A nanobody against the archaeal UPF0215 protein J4415_03865

The chemical problem at this site is how to cover a largely greasy helix and the strand beside it while accommodating the polar and charged loops around them. The target was the UPF0215 protein J4415_03865 from Archaea, possibly a single domain of it, and the binder was a 122-residue nanobody. All structures and effects described here came from computation, and none from experiment.

The target sequence: MQNVLLKPNFRVLAIDDGSFRPGQKQKIPLVGVIYRIDGRIEGILSQKISVDALDSTEKIIEMLSDGKFLQQVSFILLQGINFAGFNIADVKRLNSVLKKPIIIVFRKFPDMDEIRNALRKFPDREKRLALIRNAGKIRKINSIHFQFIGTDEPTAREVIKKTLMHSFLPEPIRIAHLVASGMTLGQSTRP

The starting nanobody: QVQLAESGGGLVQAGGSLRLSCAASGRNSDFDWEGWFRQAPGKERDFVAGILPGSRFTYYADSVKGRFTITRDNYKNTLYLQMDSLKPEDTAVYYCKGVDLDAKSYSKFEVWGQGTLVTVSS

Structure prediction before any mutation:
Amino acid sequence: MQNVLLKPNFRVLAIDDGSFRPGQKQKIPLVGVIYRIDGRIEGILSQKISVDALDSTEKIIEMLSDGKFLQQVSFILLQGINFAGFNIADVKRLNSVLKKPIIIVFRKFPDMDEIRNALRKFPDREKRLALIRNAGKIRKINSIHFQFIGTDEPTAREVIKKTLMHSFLPEPIRIAHLVASGMTLGQSTRP
Amino acid sequence: QVQLAESGGGLVQAGGSLRLSCAASGRNSDFDWEGWFRQAPGKERDFVAGILPGSRFTYYADSVKGRFTITRDNYKNTLYLQMDSLKPEDTAVYYCKGVDLDAKSYSKFEVWGQGTLVTVSS
Repeated sequence: MQNVLLKPNFRVLAIDDGSFRPGQKQKIPLVGVIYRIDGRIEGILSQKISVDALDSTEKIIEMLSDGKFLQQVSFILLQGINFAGFNIADVKRLNSVLKKPIIIVFRKFPDMDEIRNALRKFPDREKRLALIRNAGKIRKINSIHFQFIGTDEPTAREVIKKTLMHSFLPEPIRIAHLVASGMTLGQSTRP
Repeated sequence: QVQLAESGGGLVQAGGSLRLSCAASGRNSDFDWEGWFRQAPGKERDFVAGILPGSRFTYYADSVKGRFTITRDNYKNTLYLQMDSLKPEDTAVYYCKGVDLDAKSYSKFEVWGQGTLVTVSS
């Protein structure tokens, strides 16, 4: 019996950001990769976000604003919700606005004491902590930690399995990371 | 110790064409990502075009779409940028970049070329 949500060659959107330096003023790339589960890359989308701002949620929504790619994807895959330092995505808002299930993957189990300590410098730290809590309970599959919004655990596990290939993260996430790294300047030059 | 060397820059009139080459040499010179950047005087280095050599997927900055074409010759281990319909705004030093991503550790290795100057006169 097939799950009705998992068509044979369904598509995912995988999102990751580029490298940055502490205190960097220049925006960094935020990259989306449209990936069909048979391994086909069908599009690369980009936006720019600010280090430690809260603009990642709206930039992800803007990335998909014309609806063309959004209609094609079945799931949105994020590598964590912390983009560009503490630019924390509102995954409940992403799910609500985009009407797509969100699957969040990451390799390391978060240390909440370290996160609270790092957030102490932000006047809005309680808002950022709430965004982290709203991502929900953390599950594990092999060496991958994951969370999900707008779907169930068996479905999220199946999507992760179908996107794993030759790495410890889903292949579309690896490609998004690679493209974001490629597009990143790698340094600043301003005196 | 991988090295990248750009060539093909020069002076060209607006509307003209140039082809840039980026030759990779040294041990372990296969990249997972390759691309071109450019830096105009007084400006930051900007992305121009990228390629994923494994899938041959290419993509471009909006400012060069339809005018520039990135290609790769896997046998010669050389990356190309064909630049057509050149404008004075395309004047810059052009750099190639390669990225290798270790699948097990996700650590990355980046290499930049030394750059080649393209001047487009009006």

Numbering runs sequentially along each chain rather than by an antibody scheme, so any residue above 122 belongs to the target. At the outset, the nanobody's Trp33, Leu52, Tyr59 and Leu101 lay against the target helix around Leu178 and Val179, and its Phe57 covered the target strand from Ile41 to Ile44. Framework residues met Met183 and Leu185, while CDR3 reached toward the flanking loops. Each step was compared with the baseline, the best design up to that point.

As far as binding the target went, the first step, P53I/K104R/S105T/Y106L, was predicted to be beneficial. In CDR3, Tyr106 had hydrogen-bonded to Ser167 and rested on Leu169 and Arg174; leucine gave up that bond, kept Leu169 and reached His177. Arg104 stayed against Phe168, as the lysine had, and added a hydrogen bond through its backbone to the target's Arg107. Position 53 stayed clear of the target and position 105 only grazed it. Leucine may suit this partly nonpolar patch, but no swap could be credited individually. All four entered the baseline.

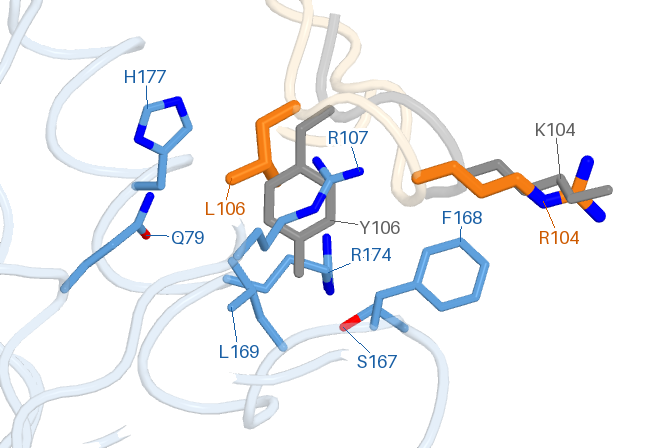
Y106L and K104R near the target's Arg107, Ser167, Phe168, Leu169 and His177, with old side chains gray, new ones orange and target residues blue. Only one of the repeated predictions is pictured each time, with dashes for its possible hydrogen bonds; a bond that most other predictions lack is treated as absent in the text.

Predicted binding under S55A/K97A/D100N/K108Y was severely impaired, and the variant found no reliable pose. The nanobody's Lys97 had bonded to the backbone of Ser181, Gly182 and Thr184, where the helix ends and exposed carbonyls would welcome an ammonium group. Alanine cannot do that, which makes it a plausible culprit. However, Lys108 had also been bonded to the target's Ser19 and Thr189, and was replaced at the same time. Ser55 and Asp100 had made only glancing contact.

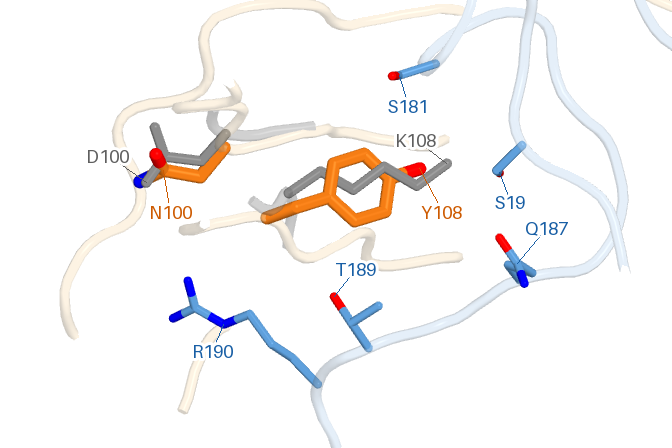
K108Y and D100N, laid onto the earlier pose, near the target's Ser19, Ser181, Thr189 and Arg190.

With K108P alone in the binder, predicted affinity fell sharply, again without a dependable pose. Proline has neither the amine that could reach the target's Ser19 nor a backbone NH, and it restricts the shape of CDR3. Either effect might have mattered in this version of the loop.

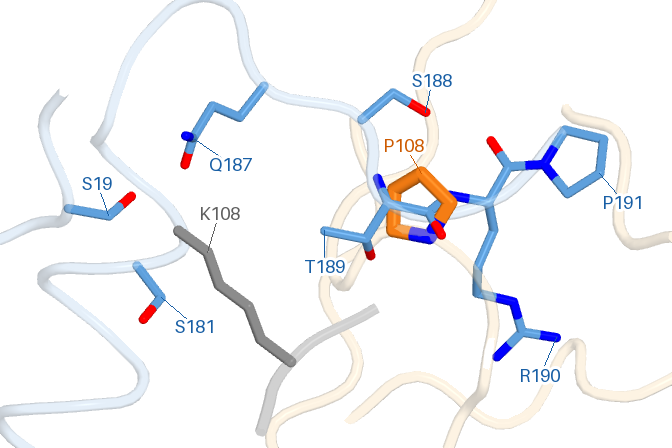
K108P, superimposed on the earlier pose, beside the target's Ser19, Ser181 and Thr189.

For binding, N28D/A103P/L106G/K108P was computed to be about neutral, and the baseline stood. Here Pro108 settled against Ser181, without the lysine's hydrogen bonds. Gly106 lost the leucine's packing but bonded through its backbone to His177, while residues 28 and 103 made no lasting contact. The accompanying swaps apparently let the loop accommodate the proline.

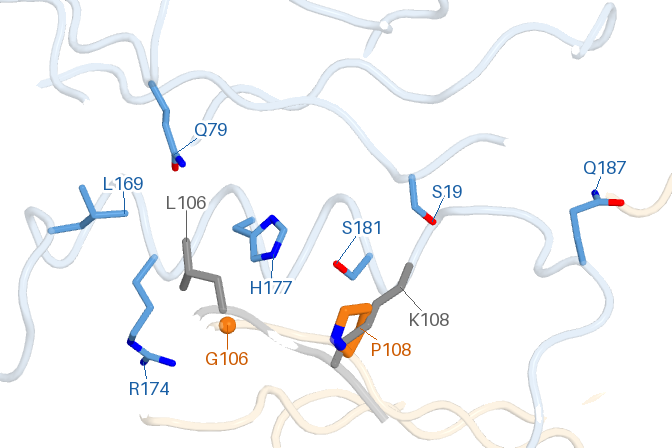
K108P and L106G with the target's Ser19, Leu169, His177 and Ser181.

Modelled binding under V99I/K108N/F109S/E110L, all in CDR3, was impaired. Asn108 exchanged the lysine's bonds for new ones to Ser181 and Ser188, and Ile99 pressed on Ser181, which valine had only brushed. Ser109 and Leu110 kept their predecessors' partners, Arg190 and Gln187. The contacts offered no clear explanation, though they showed that new hydrogen bonds need not bring a gain.

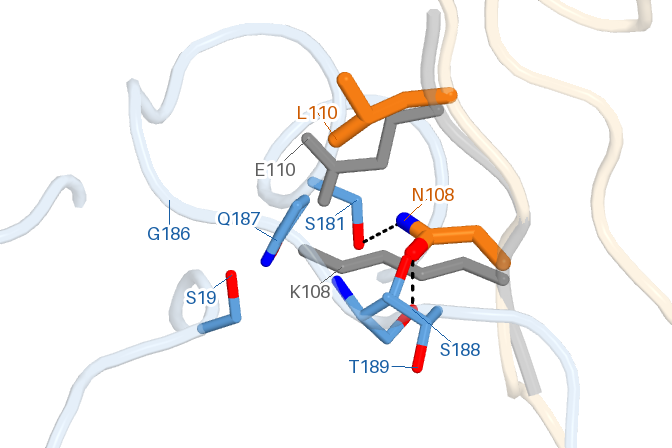
K108N and E110L among the target's Ser19, Ser181, Gln187, Ser188 and Thr189.

When D100R went into the binder, predicted affinity rose, and the swap was carried forward. Asp100 in CDR3 had just touched Arg190, whereas the arginine had no persistent partner. Direct contacts did not account for this. An effect on loop shape or overall charge was possible.

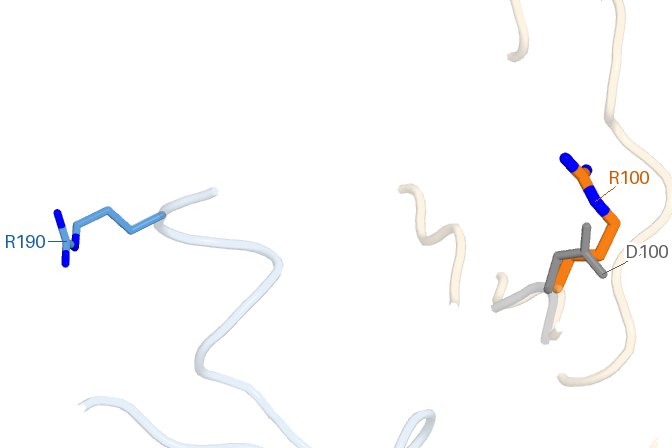
D100R and the target's Arg190.

In terms of predicted binding, N28D/E34M/A103P/K108P was beneficial. Lys108, by now bonded only to the target's Ser19, gave way to a proline lying on Ser181, and Pro103 grazed Phe168. Leu106 moved from Leu169 onto Phe168 and Arg174, while Arg104 let go of Phe168 and the target's Arg107. Neither CDR1 swap made steady contact. The prolines may have favored a different seating of CDR3, but this design differed from the fourth step in having Met34, Arg100 and Leu106, so the cause remained open. It became the baseline.

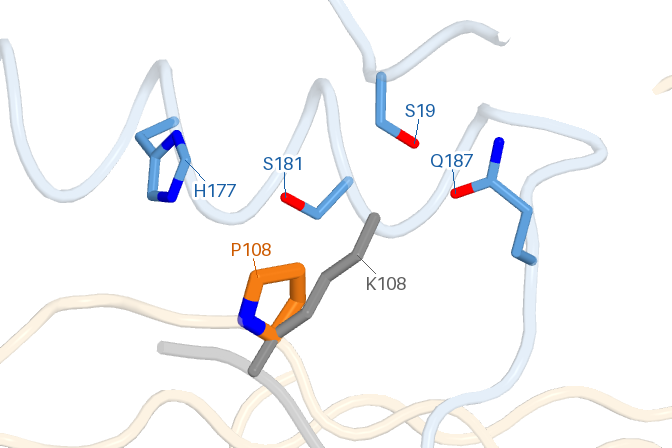
K108P next to the target's Ser19, His177, Ser181 and Gln187.

Computed binding under F57L/L101I/P108A/E110Y was badly impaired. Leu57 kept the target's Ile41 and Ile44 but lost Glu42 and Gly43 between them. Ile101 held Leu178 but not His177, and Ala108 scarcely reached Ser181. Elsewhere, Leu52 slipped off Ile175 and Leu106 off Phe168. Tyr110 did lie against Gly186 and Gln187, but that apparently could not offset the thinner packing over helix and strand.

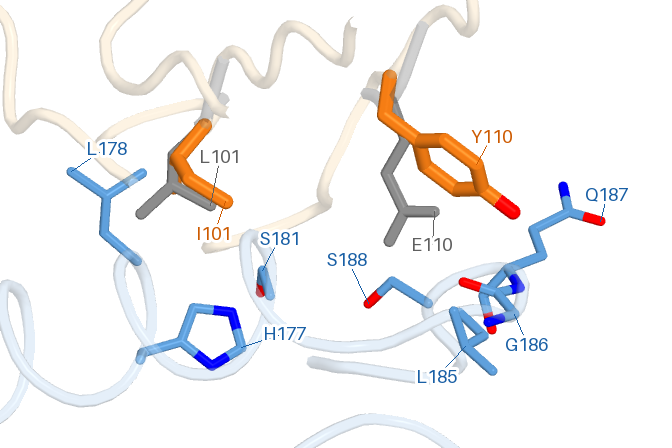
E110Y and L101I near the target's His177, Leu178, Gly186 and Gln187.

With F57V/Y59M/L106Y/E110Y in the binder, predicted affinity held roughly level, and the baseline was kept. Val57 touched only the target's Ile41, but Met59 retained the tyrosine's contacts with the target's Ile44, Val179 and Met183, as a flexible nonpolar chain might. Tyr106 regained Ser167 and Leu169 while leaving Phe168, Tyr110 made backbone hydrogen bonds with Thr189, and the framework's Trp112 left Leu185. Gains and losses may have cancelled. In this company, at least, an aromatic ring at 57 was dispensable.

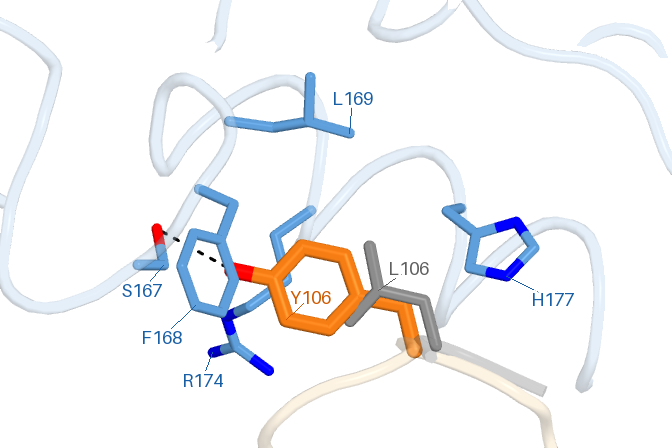
L106Y with the target's Ser167, Phe168, Leu169, Arg174 and His177.

For predicted binding, L52Y was strongly detrimental and left no convincing pose. Leu52 in CDR2 had nestled against Ile175, Leu178 and Val179 on the helix. A longer, rigid ring ending in a hydroxyl probably did not fit that close, nonpolar space.

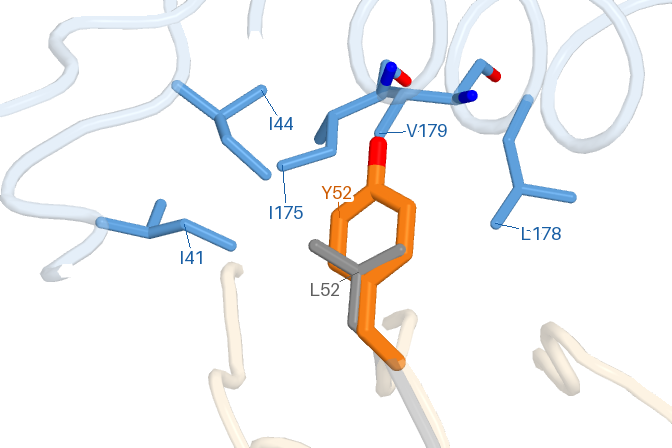
L52Y, placed on the earlier pose, against the target's Ile175, Leu178 and Val179.

Binding under D32T was predicted to be essentially preserved, and the swap was not adopted. Asp32 in CDR1 had leaned on Leu178. Threonine hardly did, while the neighboring Trp33 picked up Val179. The carboxylate seemed to contribute little.

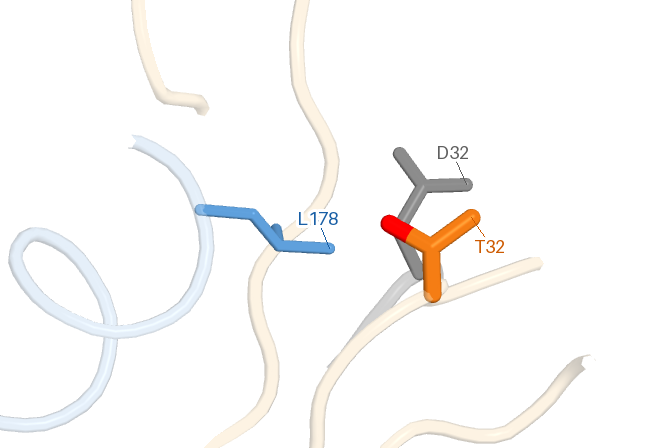
D32T beside the target's Leu178.

When F57Y/Y59H/V99S/L101N was introduced, modelled affinity dropped steeply and no pose could be trusted. Each swap added polarity at a packing position: 57 on the target strand, 59 between strand and helix, 99 on Ser181, and 101 on His177 and Leu178. The cost of burying polar groups was a likely reason, though it could not be pinned on one swap.

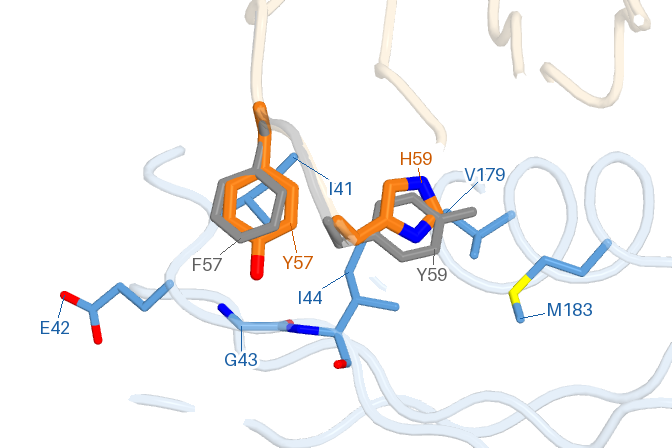
F57Y and Y59H, overlaid on the earlier pose, with the target's Ile41 to Ile44, Val179 and Met183.

As far as binding went, L52R/Y59F/F109A/E110G was predicted to be highly detrimental, with no credible pose. Phe109 and Glu110 had been contributing little or no contact, and Phe59 kept the ring. Suspicion therefore fell on Arg52, a long, charged side chain in the nonpolar spot where tyrosine had also fared poorly, although it was not tested alone.

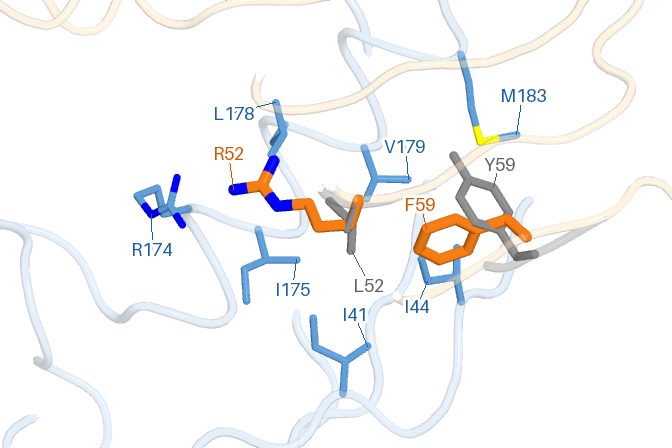
L52R and Y59F, set onto the earlier pose, near the target's Ile44, Ile175, Leu178, Val179 and Met183.

Expected binding under M34E/P103L/L106G/F109Y was impaired. Gly106 kept the backbone bond to His177 but lost the leucine's packing on Phe168, Arg174 and His177. Tyr109 gained the stretch from Thr189 to Pro191, and residues 34 and 103 had no stable contact. Lost packing may have contributed, but glycine had been tolerated in the fourth step, so reversing Met34 or removing Pro103 could also have mattered.

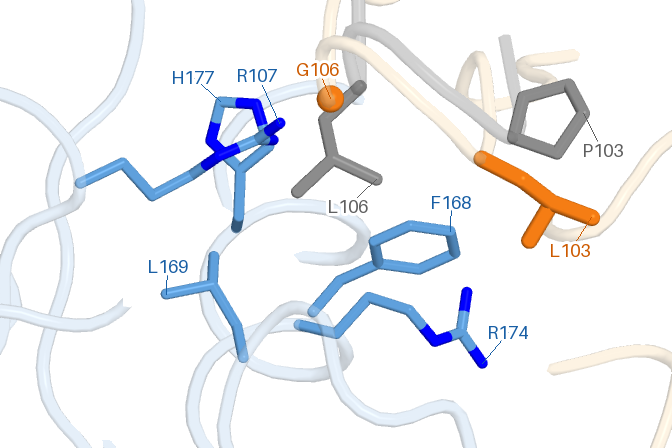
L106G and P103L near the target's Phe168, Arg174 and His177.

With F57R in the binder, predicted affinity fell a long way. Arginine kept the target's Ile41 and hydrogen-bonded to the backbone of its Glu42, but abandoned Gly43 and Ile44. In CDR3, Arg104 recovered its bond to the target's Arg107 and Leu106 lost Phe168. The new bonds seemed a poor exchange for nonpolar cover on the strand.

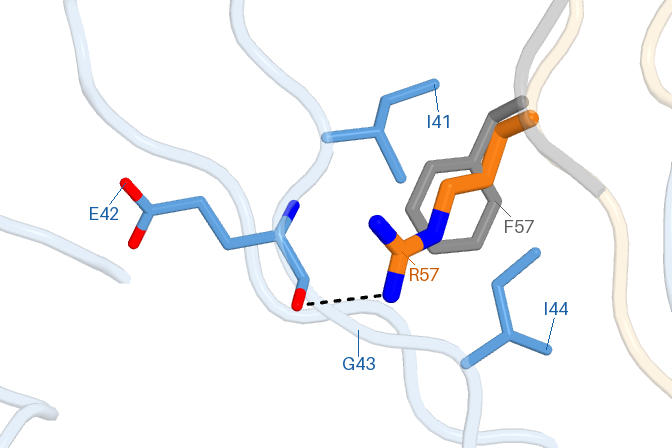
F57R against the target's Ile41, Glu42, Gly43 and Ile44.

The best design overall came from the seventh step and carried N28D/E34M/P53I/D100R/A103P/K104R/S105T/Y106L/K108P. It was predicted to bind far better than the starting nanobody, with a confidently modelled interface.

Its sequence: QVQLAESGGGLVQAGGSLRLSCAASGRDSDFDWMGWFRQAPGKERDFVAGILIGSRFTYYADSVKGRFTITRDNYKNTLYLQMDSLKPEDTAVYYCKGVRLDPRTLSPFEVWGQGTLVTVSS

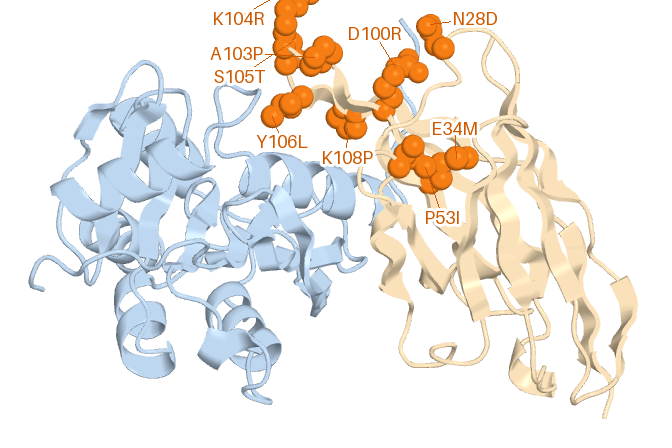
The whole final complex, with the target pale blue, the binder pale orange and side chains that differ from the start as orange spheres.

The predictions favor a binder that keeps the helix and strand under nonpolar cover. That means a compact aliphatic residue such as Leu52 on Ile175, Leu178 and Val179, a hydrophobic one at 57, best represented by phenylalanine, on the target's Ile41 to Ile44, and tyrosine or perhaps methionine at 59. Leu101 on His177 and Leu178, and Lys97 at the helix end, look worth keeping, though neither was changed alone. The binder's Trp33 on the helix, and Phe37, Arg45, Phe47 and Trp112 around Met183 and Leu185, complete the interface but were never varied.

In CDR3, the predictions favor Arg100, and the combination of Leu106 and Pro108 with Pro103 and Met34, with the proline at 108 depending on its context. They argue against tyrosine or probably arginine at 52, arginine at 57, several polar swaps across the packing positions, and giving up nonpolar contact for an extra hydrogen bond.